# Fitting a nanobody to the strands of a UPF0235 protein

How does a binder grip a surface where greasy side chains sit among charged ones? That is the problem posed by this site on FE048_03085, a UPF0235 protein from Thermoplasmata. Built mostly from strands, it mixes leucine, isoleucine, valine and tyrosine with lysine, arginine and aspartate, so covering a nonpolar patch also means coping with the charges beside it.

The target sequence: MEGAIEGKGAKTIVHIKVRAGSKENKFPSGYDEWRKRICIDVASLPKEGKANKETISILKTFFGRDVVLLYGGKSREKDVIIDMEKNEVLKKIKDGL

The starting nanobody: QVQLQESGGGLVQAGGSLRLSCAASGTIFNFNIMGWYRQAPGKEREFVATIYGTTITEYADSVKGRFTISRDNAKNTVYLQMNSLKPEDTAVYYCAVPRGRGGLDNLEPLYWGQGTQVTVSS

Folding the sequences together gives this model.
Amino acid sequence: MEGAIEGKGAKTIVHIKVRAGSKENKFPSGYDEWRKRICIDVASLPKEGKANKETISILKTFFGRDVVLLYGGKSREKDVIIDMEKNEVLKKIKDGL
Amino acid sequence: QVQLQESGGGLVQAGGSLRLSCAASGTIFNFNIMGWYRQAPGKEREFVATIYGTTITEYADSVKGRFTISRDNAKNTVYLQMNSLKPEDTAVYYCAVPRGRGGLDNLEPLYWGQGTQVTVSS
């Protein structure tokens, strides 16, 4: 779990794996132990940034904080930065699993 | 190629304000990360501020509460509003963006502009 989360001062980077075209939006929807990424299910199809926008929206709602996509715009493996401390991020994700 | 052009530097009295601008153009890997560094005479270049997207910001302790980084989404332009300037803020200020995929912090390769001189007199 900690392998998917990096502290950056008062901010946190989270490594996620997106499952686009899912039957419903869900975060967290699991943990990929092999890739060390927290899973998110996104109903939008993986096309033209629609899944990216929905991913960010789901994460903003879940954390109640600003979220910015840093890397992985064309990939299901994405990195985001969250305006929240690492320990608080970890607790929220654990509580949601 | 990436081009970064800083402007807005100058001479100002202590307690004064300046606003720096940086326009970024060219093929850049990630415009969602832009920042400012500075280098005073005889010192190493040091971190000042970073903005992620338009809303998430990070500041060096020495400038917190006095400097504000912001960004114009439409023009890939980043700004640094510098208030309550001190002689210690005298430096060449450089705009920076990541060179590649891993350029998230001070340990990663960055593209730099030519810099703009800020001089704060007592």

All structures and binding effects here are a prediction model's estimates, not measurements. Residues are numbered sequentially along each chain, not by an antibody scheme. Every change is in one of the nanobody's binding loops (CDR1, CDR2 and CDR3), and each candidate is built on and compared with the best design so far.

## N32Q, I56M and G103L

What happens when each loop gets a longer side chain?

Result: Predicted binding is stronger, and all three changes are kept. In CDR2, Met56 retains isoleucine's contacts with target Lys11, Asp66, Val67, Val68, Ile81 and Asp83, and adds Ile82. In CDR3, Leu103 trades glycine's backbone hydrogen bond to target Tyr71 for packing against Lys8 and Ile13. In CDR1, Gln32 gives up asparagine's hydrogen bond to the target's Leu69 backbone and only grazes Leu69 and Leu70. Added packing may outweigh the lost bonds, but this candidate cannot apportion the credit.

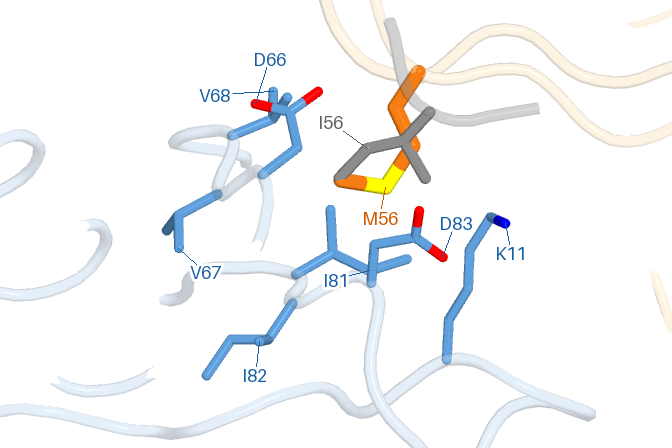
I56M with the old side chain in gray, the new one in orange, and target residues including Lys11, Val68, Ile81 and Ile82 in blue. In every panel, a dashed line is a polar contact in that particular model; a bond that most other predictions lack is treated as absent in the text.

## M56A

Can alanine stand in for methionine in CDR2?

Result: The change is predicted to be severely damaging, and the model finds no reliable way to seat the nanobody. A lone methyl group probably cannot span the target patch that Met56 covers, around Val68, Ile81 and the stem of Lys11.

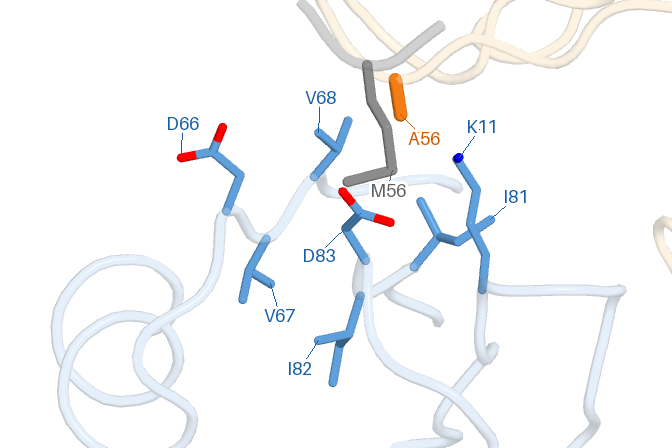
M56A beside target Lys11, Val68 and Ile81.

## P98R

How does arginine fare in place of a CDR3 proline?

Result: Predicted affinity falls sharply. Pro98 only brushes target Tyr71, whereas Arg98 puts a positive charge near target Lys8. The nanobody shifts, and its Ile33, Arg101 and Leu103 lose contacts with target Tyr71, Asp79 and Lys8, respectively. Repulsion is a plausible cause, as is losing proline's restraint on the loop.

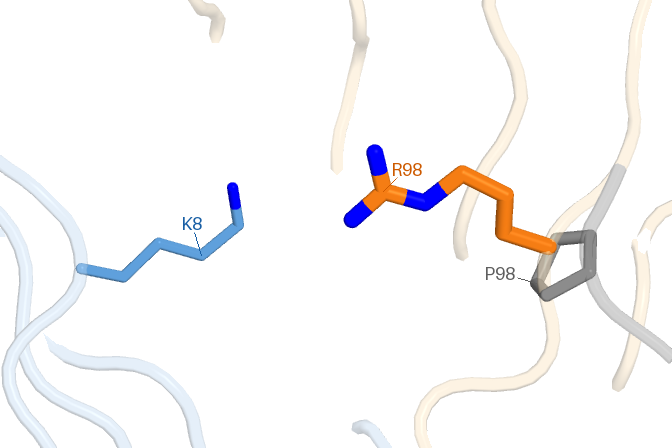
P98R near target Lys8, with the old binder laid onto the new pose.

## T55G

What if this CDR2 threonine loses its side chain?

Result: By the model, the candidate is far less likely to bind, and its placement becomes uncertain. Thr55 has only glancing contact with target Asp66 and Val68, too little to explain the drop. Glycine may loosen the loop that presents neighboring Met56.

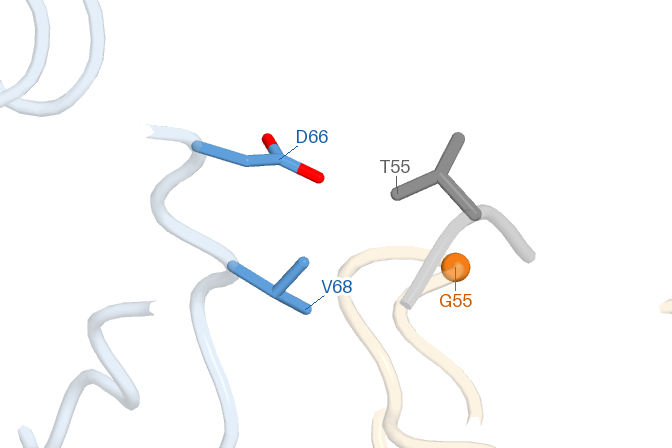
T55G near target Asp66 and Val68, with the variant laid onto the earlier pose.

## L103E

Does glutamate suit this CDR3 position?

Result: Computed binding goes down. Leu103 rests against target Lys8 and Ile13, while Glu103 finds no lasting partner, even in that oppositely charged lysine. The spot seems to reward nonpolar contact, which lysine's hydrocarbon stem can supply.

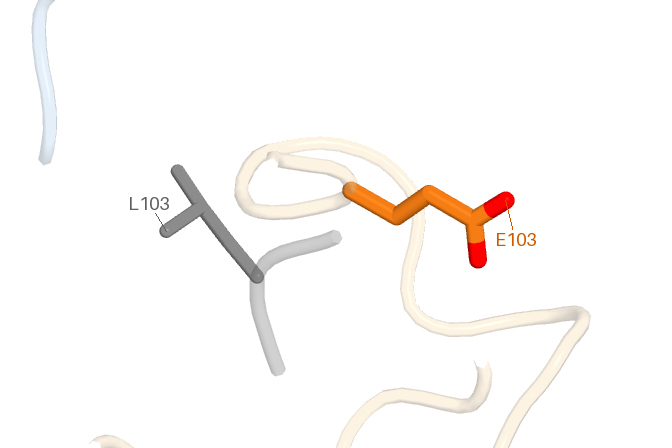
L103E, with the old binder laid onto the new pose and no target residue close enough to draw.

## M56I

What does returning to isoleucine in CDR2 do?

Result: The change is predicted to be tolerated, with no clear difference, and Met56 stays. Ile56 loses target Val67 and Ile82 but still meets Lys11, Asp66, Val68, Ile81 and Asp83. The first candidate's gain therefore probably owes more to its other changes.

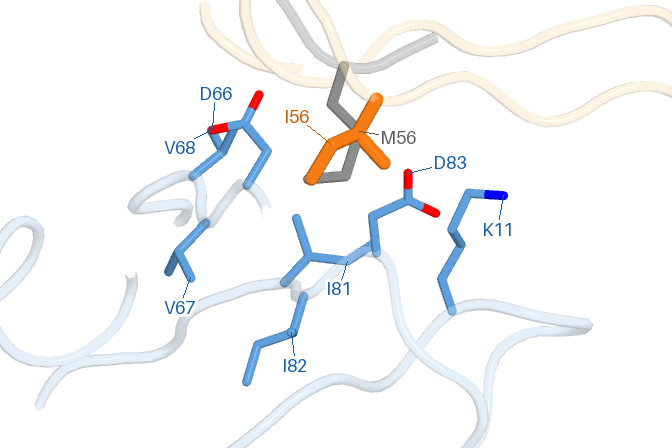
M56I among target Lys11, Val67, Val68, Ile81 and Ile82.

## D105E

Does it matter how long this CDR3 acid is?

Result: Predicted affinity holds about level, and Asp105 stays. Both acids form a salt bridge with target Lys8. Glutamate also lies against the lysine, with no evident benefit.

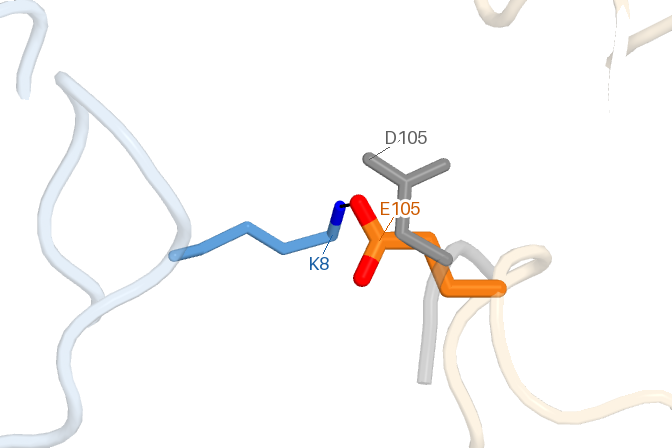
D105E next to target Lys8.

## M56V

How does valine do at this CDR2 position?

Result: Predicted binding is much weaker. Of methionine's target contacts, Val56 keeps only Lys11 and Val68, losing Ile81 and both aspartates among others. Valine is just one carbon smaller than the tolerated isoleucine, which suggests that this position needs reach as well as hydrophobicity.

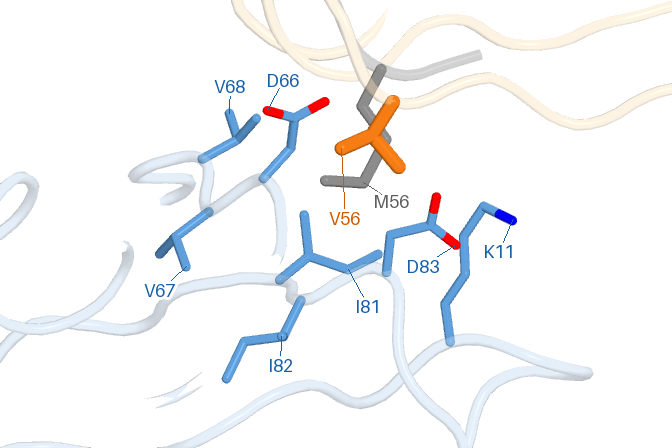
M56V with target Lys11, Asp66, Val68, Ile81 and Asp83.

## R101W

Can tryptophan replace arginine in CDR3?

Result: The swap is predicted to be damaging. Arg101 lies against target Tyr71 and forms a salt bridge with Asp79, despite the like charge of target Arg37 nearby. Trp101 keeps the tyrosine contact but cannot make the bridge, and binder Ile33 also loses touch with Tyr71. The charge pair appears to be worth more than aromatic bulk.

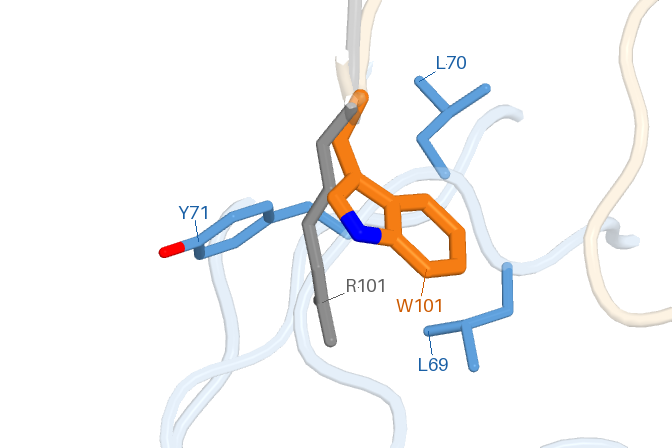
R101W near target Leu69, Leu70 and Tyr71, with the old binder laid onto the new pose.

## F29S

What comes of exchanging a CDR1 phenylalanine for serine?

Result: Predicted affinity rises, and Ser29 is carried forward. Phe29 touches target Tyr71 in the starting design, but by now it has no consistent target contact, and serine has none either. Elsewhere, binder Glu58 gains contact with target Lys11. The benefit may be indirect, perhaps through how the loops settle.

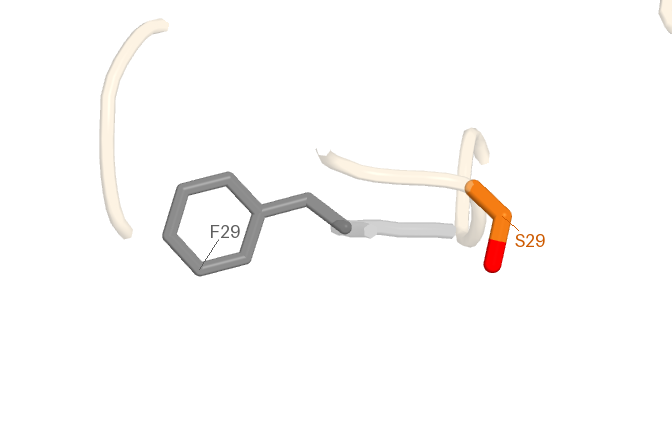
F29S, with the old binder laid onto the new pose and no target residue within drawing range.

## T55D, T57Y and R101F

How do an acid and a tyrosine in CDR2 combine with a phenylalanine in CDR3?

Result: Computed binding goes down steeply. Thr55 by now hydrogen-bonds to target Asp66, which Asp55 merely skims. Tyr57 preserves threonine's backbone bond to target Lys11. Phe101 stays on target Tyr71 but forfeits the Asp79 salt bridge.

The effects spread: binder Gln32, Glu58 and Gly102 lose their links to target Leu70, Lys11 and Tyr71, respectively, and binder Asp105 comes near the like-charged target Glu6. The lost polar bonds are likely contributors, though no single change can be blamed.

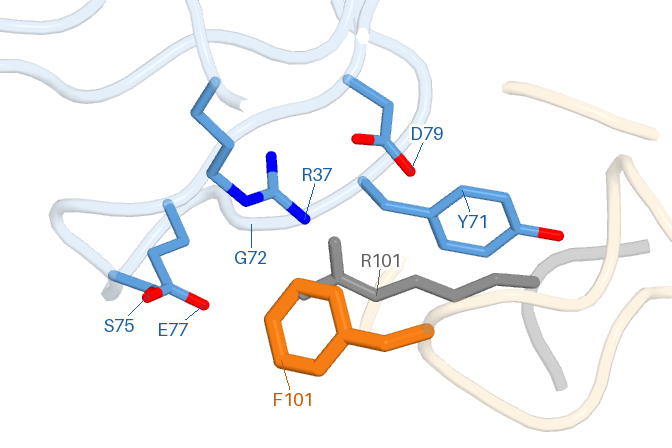
R101F with target Arg37, Tyr71 and Asp79.

## N30S

What about a smaller polar residue in CDR1?

Result: Predicted binding is essentially unchanged, and Asn30 stays. Asparagine's starting hydrogen bond to the target's Leu70 backbone has already faded to a light touch, and serine makes no persistent contact. Binder Tyr52 also loses contact with target Lys11, at no apparent cost.

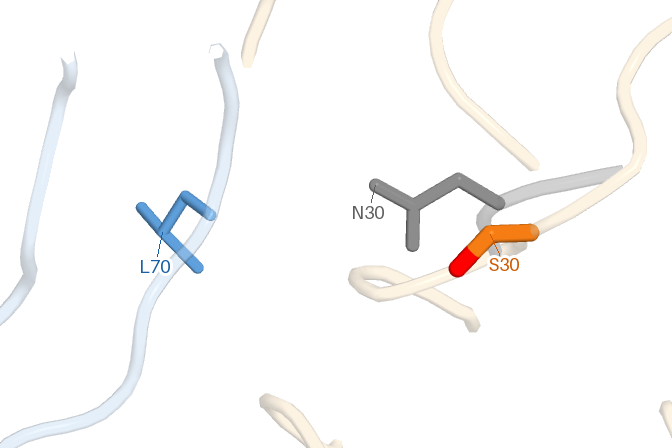
N30S near target Leu70.

## Q32N, T55S and M56I

Where do three conservative swaps in CDR1 and CDR2 lead?

Result: The model rates this candidate less likely to bind. Asn32 recovers its bond to the target's Leu69 backbone but gives up the packing that Gln32 now makes with Leu70. Ser55 keeps threonine's bond to target Asp66. Ile56 misses target Val67, Ile82 and Asp83, and binder Tyr52 leaves target Lys11. Small packing losses may add up, but their shares cannot be separated.

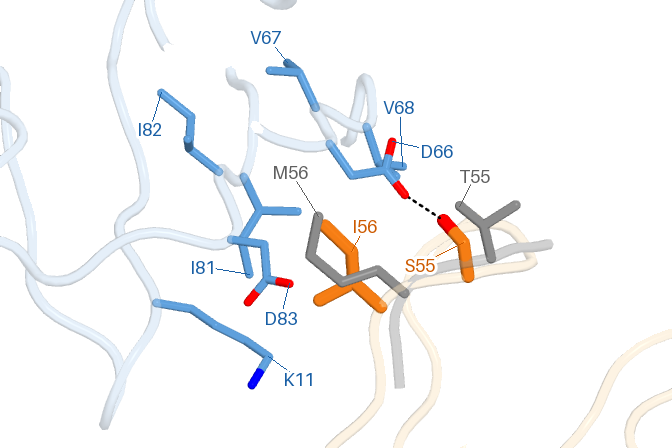
M56I and T55S with target Lys11, Asp66, Val68 and Ile81.

## P109S

What does serine do in place of a proline late in CDR3?

Result: The change is predicted to be advantageous, and Ser109 is kept. Neither residue maintains contact with the target, so the contacts do not explain the gain. A freer backbone might let CDR3 sit more comfortably.

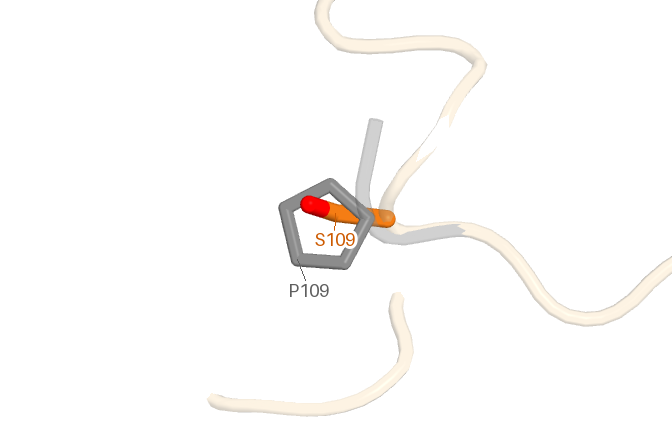
P109S, with no target residue near enough to draw.

## M56K, G100L and L103Y

What follows from lysine in CDR2 together with two bulkier CDR3 residues?

Result: Predicted affinity drops a long way, and no dependable binding arrangement emerges. Lys56 brings a charge to methionine's partly greasy patch beside target Lys11. Leu100 replaces a glycine whose backbone hydrogen-bonds to target Tyr71, and Tyr103 puts a ring where leucine fits against target Lys8 and Ile13. Any of these could be responsible.

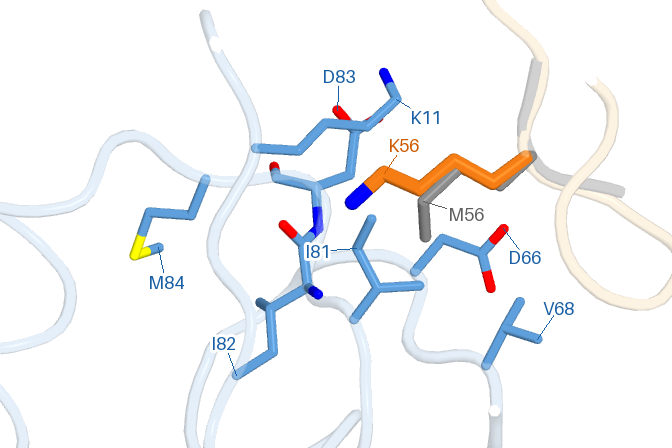
M56K near target Lys11, Val68 and Ile81, with the variant laid onto the earlier pose.

## I33V, T55E and M56I

How does valine in CDR1 work with glutamate and isoleucine in CDR2?

Result: Predicted binding is weaker. Ile33 sits snugly against target Leu70 and Tyr71, which the shorter valine hardly reaches. Glu55 gains a salt bridge with target Lys60 and contact with Val68, but replaces the hydrogen bond to Asp66 with a like-charge encounter. Ile56 swaps target Ile82 for Val67, and binder Tyr52 loses target Lys11. Since M56I alone was tolerated earlier, suspicion leans toward the other two changes.

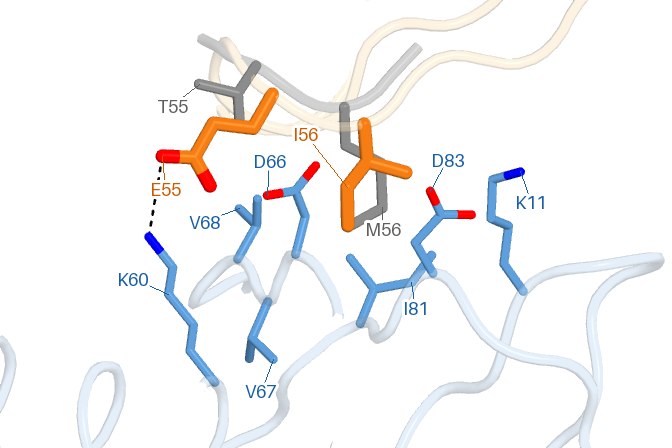
M56I and T55E with target Lys11, Lys60, Asp66 and Val68.

## N30S with Ser109 in place

How does this CDR1 swap behave in the updated design?

Result: Computed binding again stays about the same, and Asn30 is retained. Neither asparagine nor serine holds a contact with the target here, consistent with a position that now contributes little.

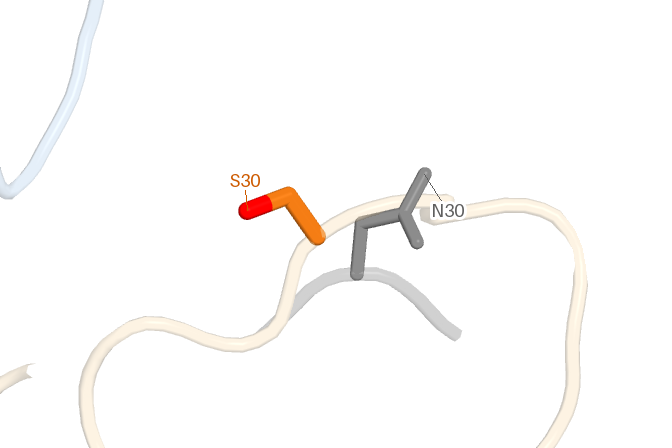
N30S, with no target residue close enough to show.

## R101L

Can leucine take over from the CDR3 arginine?

Result: The candidate is less likely to bind, by the model. Like tryptophan, Leu101 keeps target Tyr71 but loses the Asp79 salt bridge, and removing the charge near Arg37 apparently does not compensate. Binder Asn30 gains a hydrogen bond to the target's Leu70 backbone, while binder Gln32 loses its packing there.

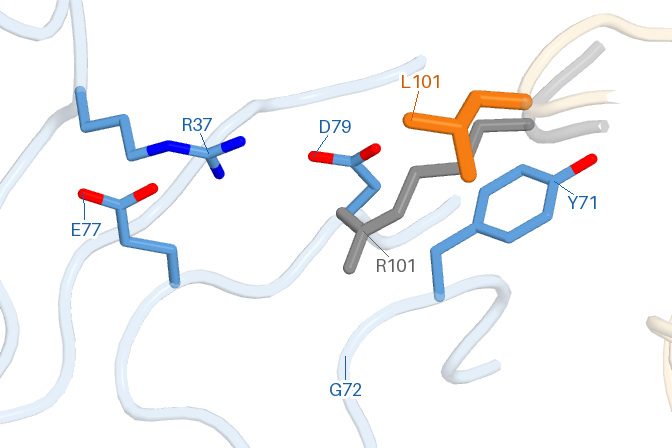
R101L with target Arg37, Tyr71 and Asp79.

## The best design overall

The best design is the P109S candidate, which also carries F29S, N32Q, I56M and G103L. Its predicted binding is far stronger than the starting nanobody's, and the model is confident in its interface.

Its sequence: QVQLQESGGGLVQAGGSLRLSCAASGTISNFQIMGWYRQAPGKEREFVATIYGTTMTEYADSVKGRFTISRDNAKNTVYLQMNSLKPEDTAVYYCAVPRGRGLLDNLESLYWGQGTQVTVSS

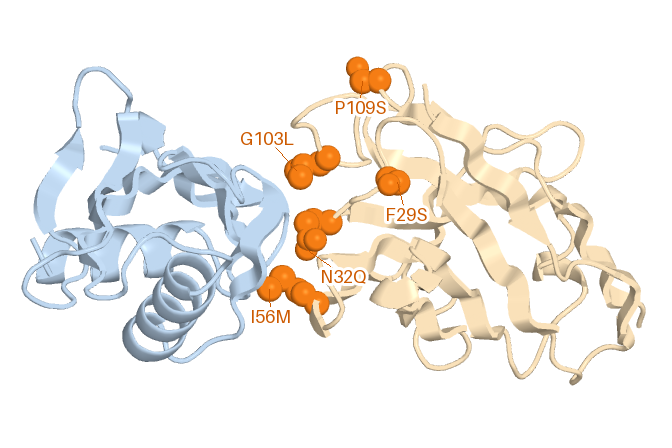
The final complex, with the target in pale blue, the binder in pale orange and the side chains that differ from the start as orange spheres.

## What this target wants from a binder

In CDR2, the predictions favor methionine or isoleucine at position 56, hydrophobic and large enough to cover target Lys11, Val68 and Ile81. Threonine is favored at 55, where it bonds to target Asp66. Binder Tyr52, Glu58 and the backbone of Thr57 add further holds on target Lys11.

In CDR3, they favor arginine at 101, which both lies against target Tyr71 and pairs with Asp79, while the flanking glycines bond to Tyr71 through their backbones. Around target Lys8, they favor leucine at 103 and accept either acid at 105, and binder Glu58 supplies a salt bridge. In CDR1, Gln32 and Ile33 cover target Leu70, with Ile33 also reaching Tyr71, though neither position is tested alone. Serine is favored at 29 and 109, for reasons the contacts leave unclear.

The predictions argue against alanine or valine at 56, glycine at 55, arginine at 98, glutamate at 103, and giving up the charge of Arg101 for a purely hydrophobic contact.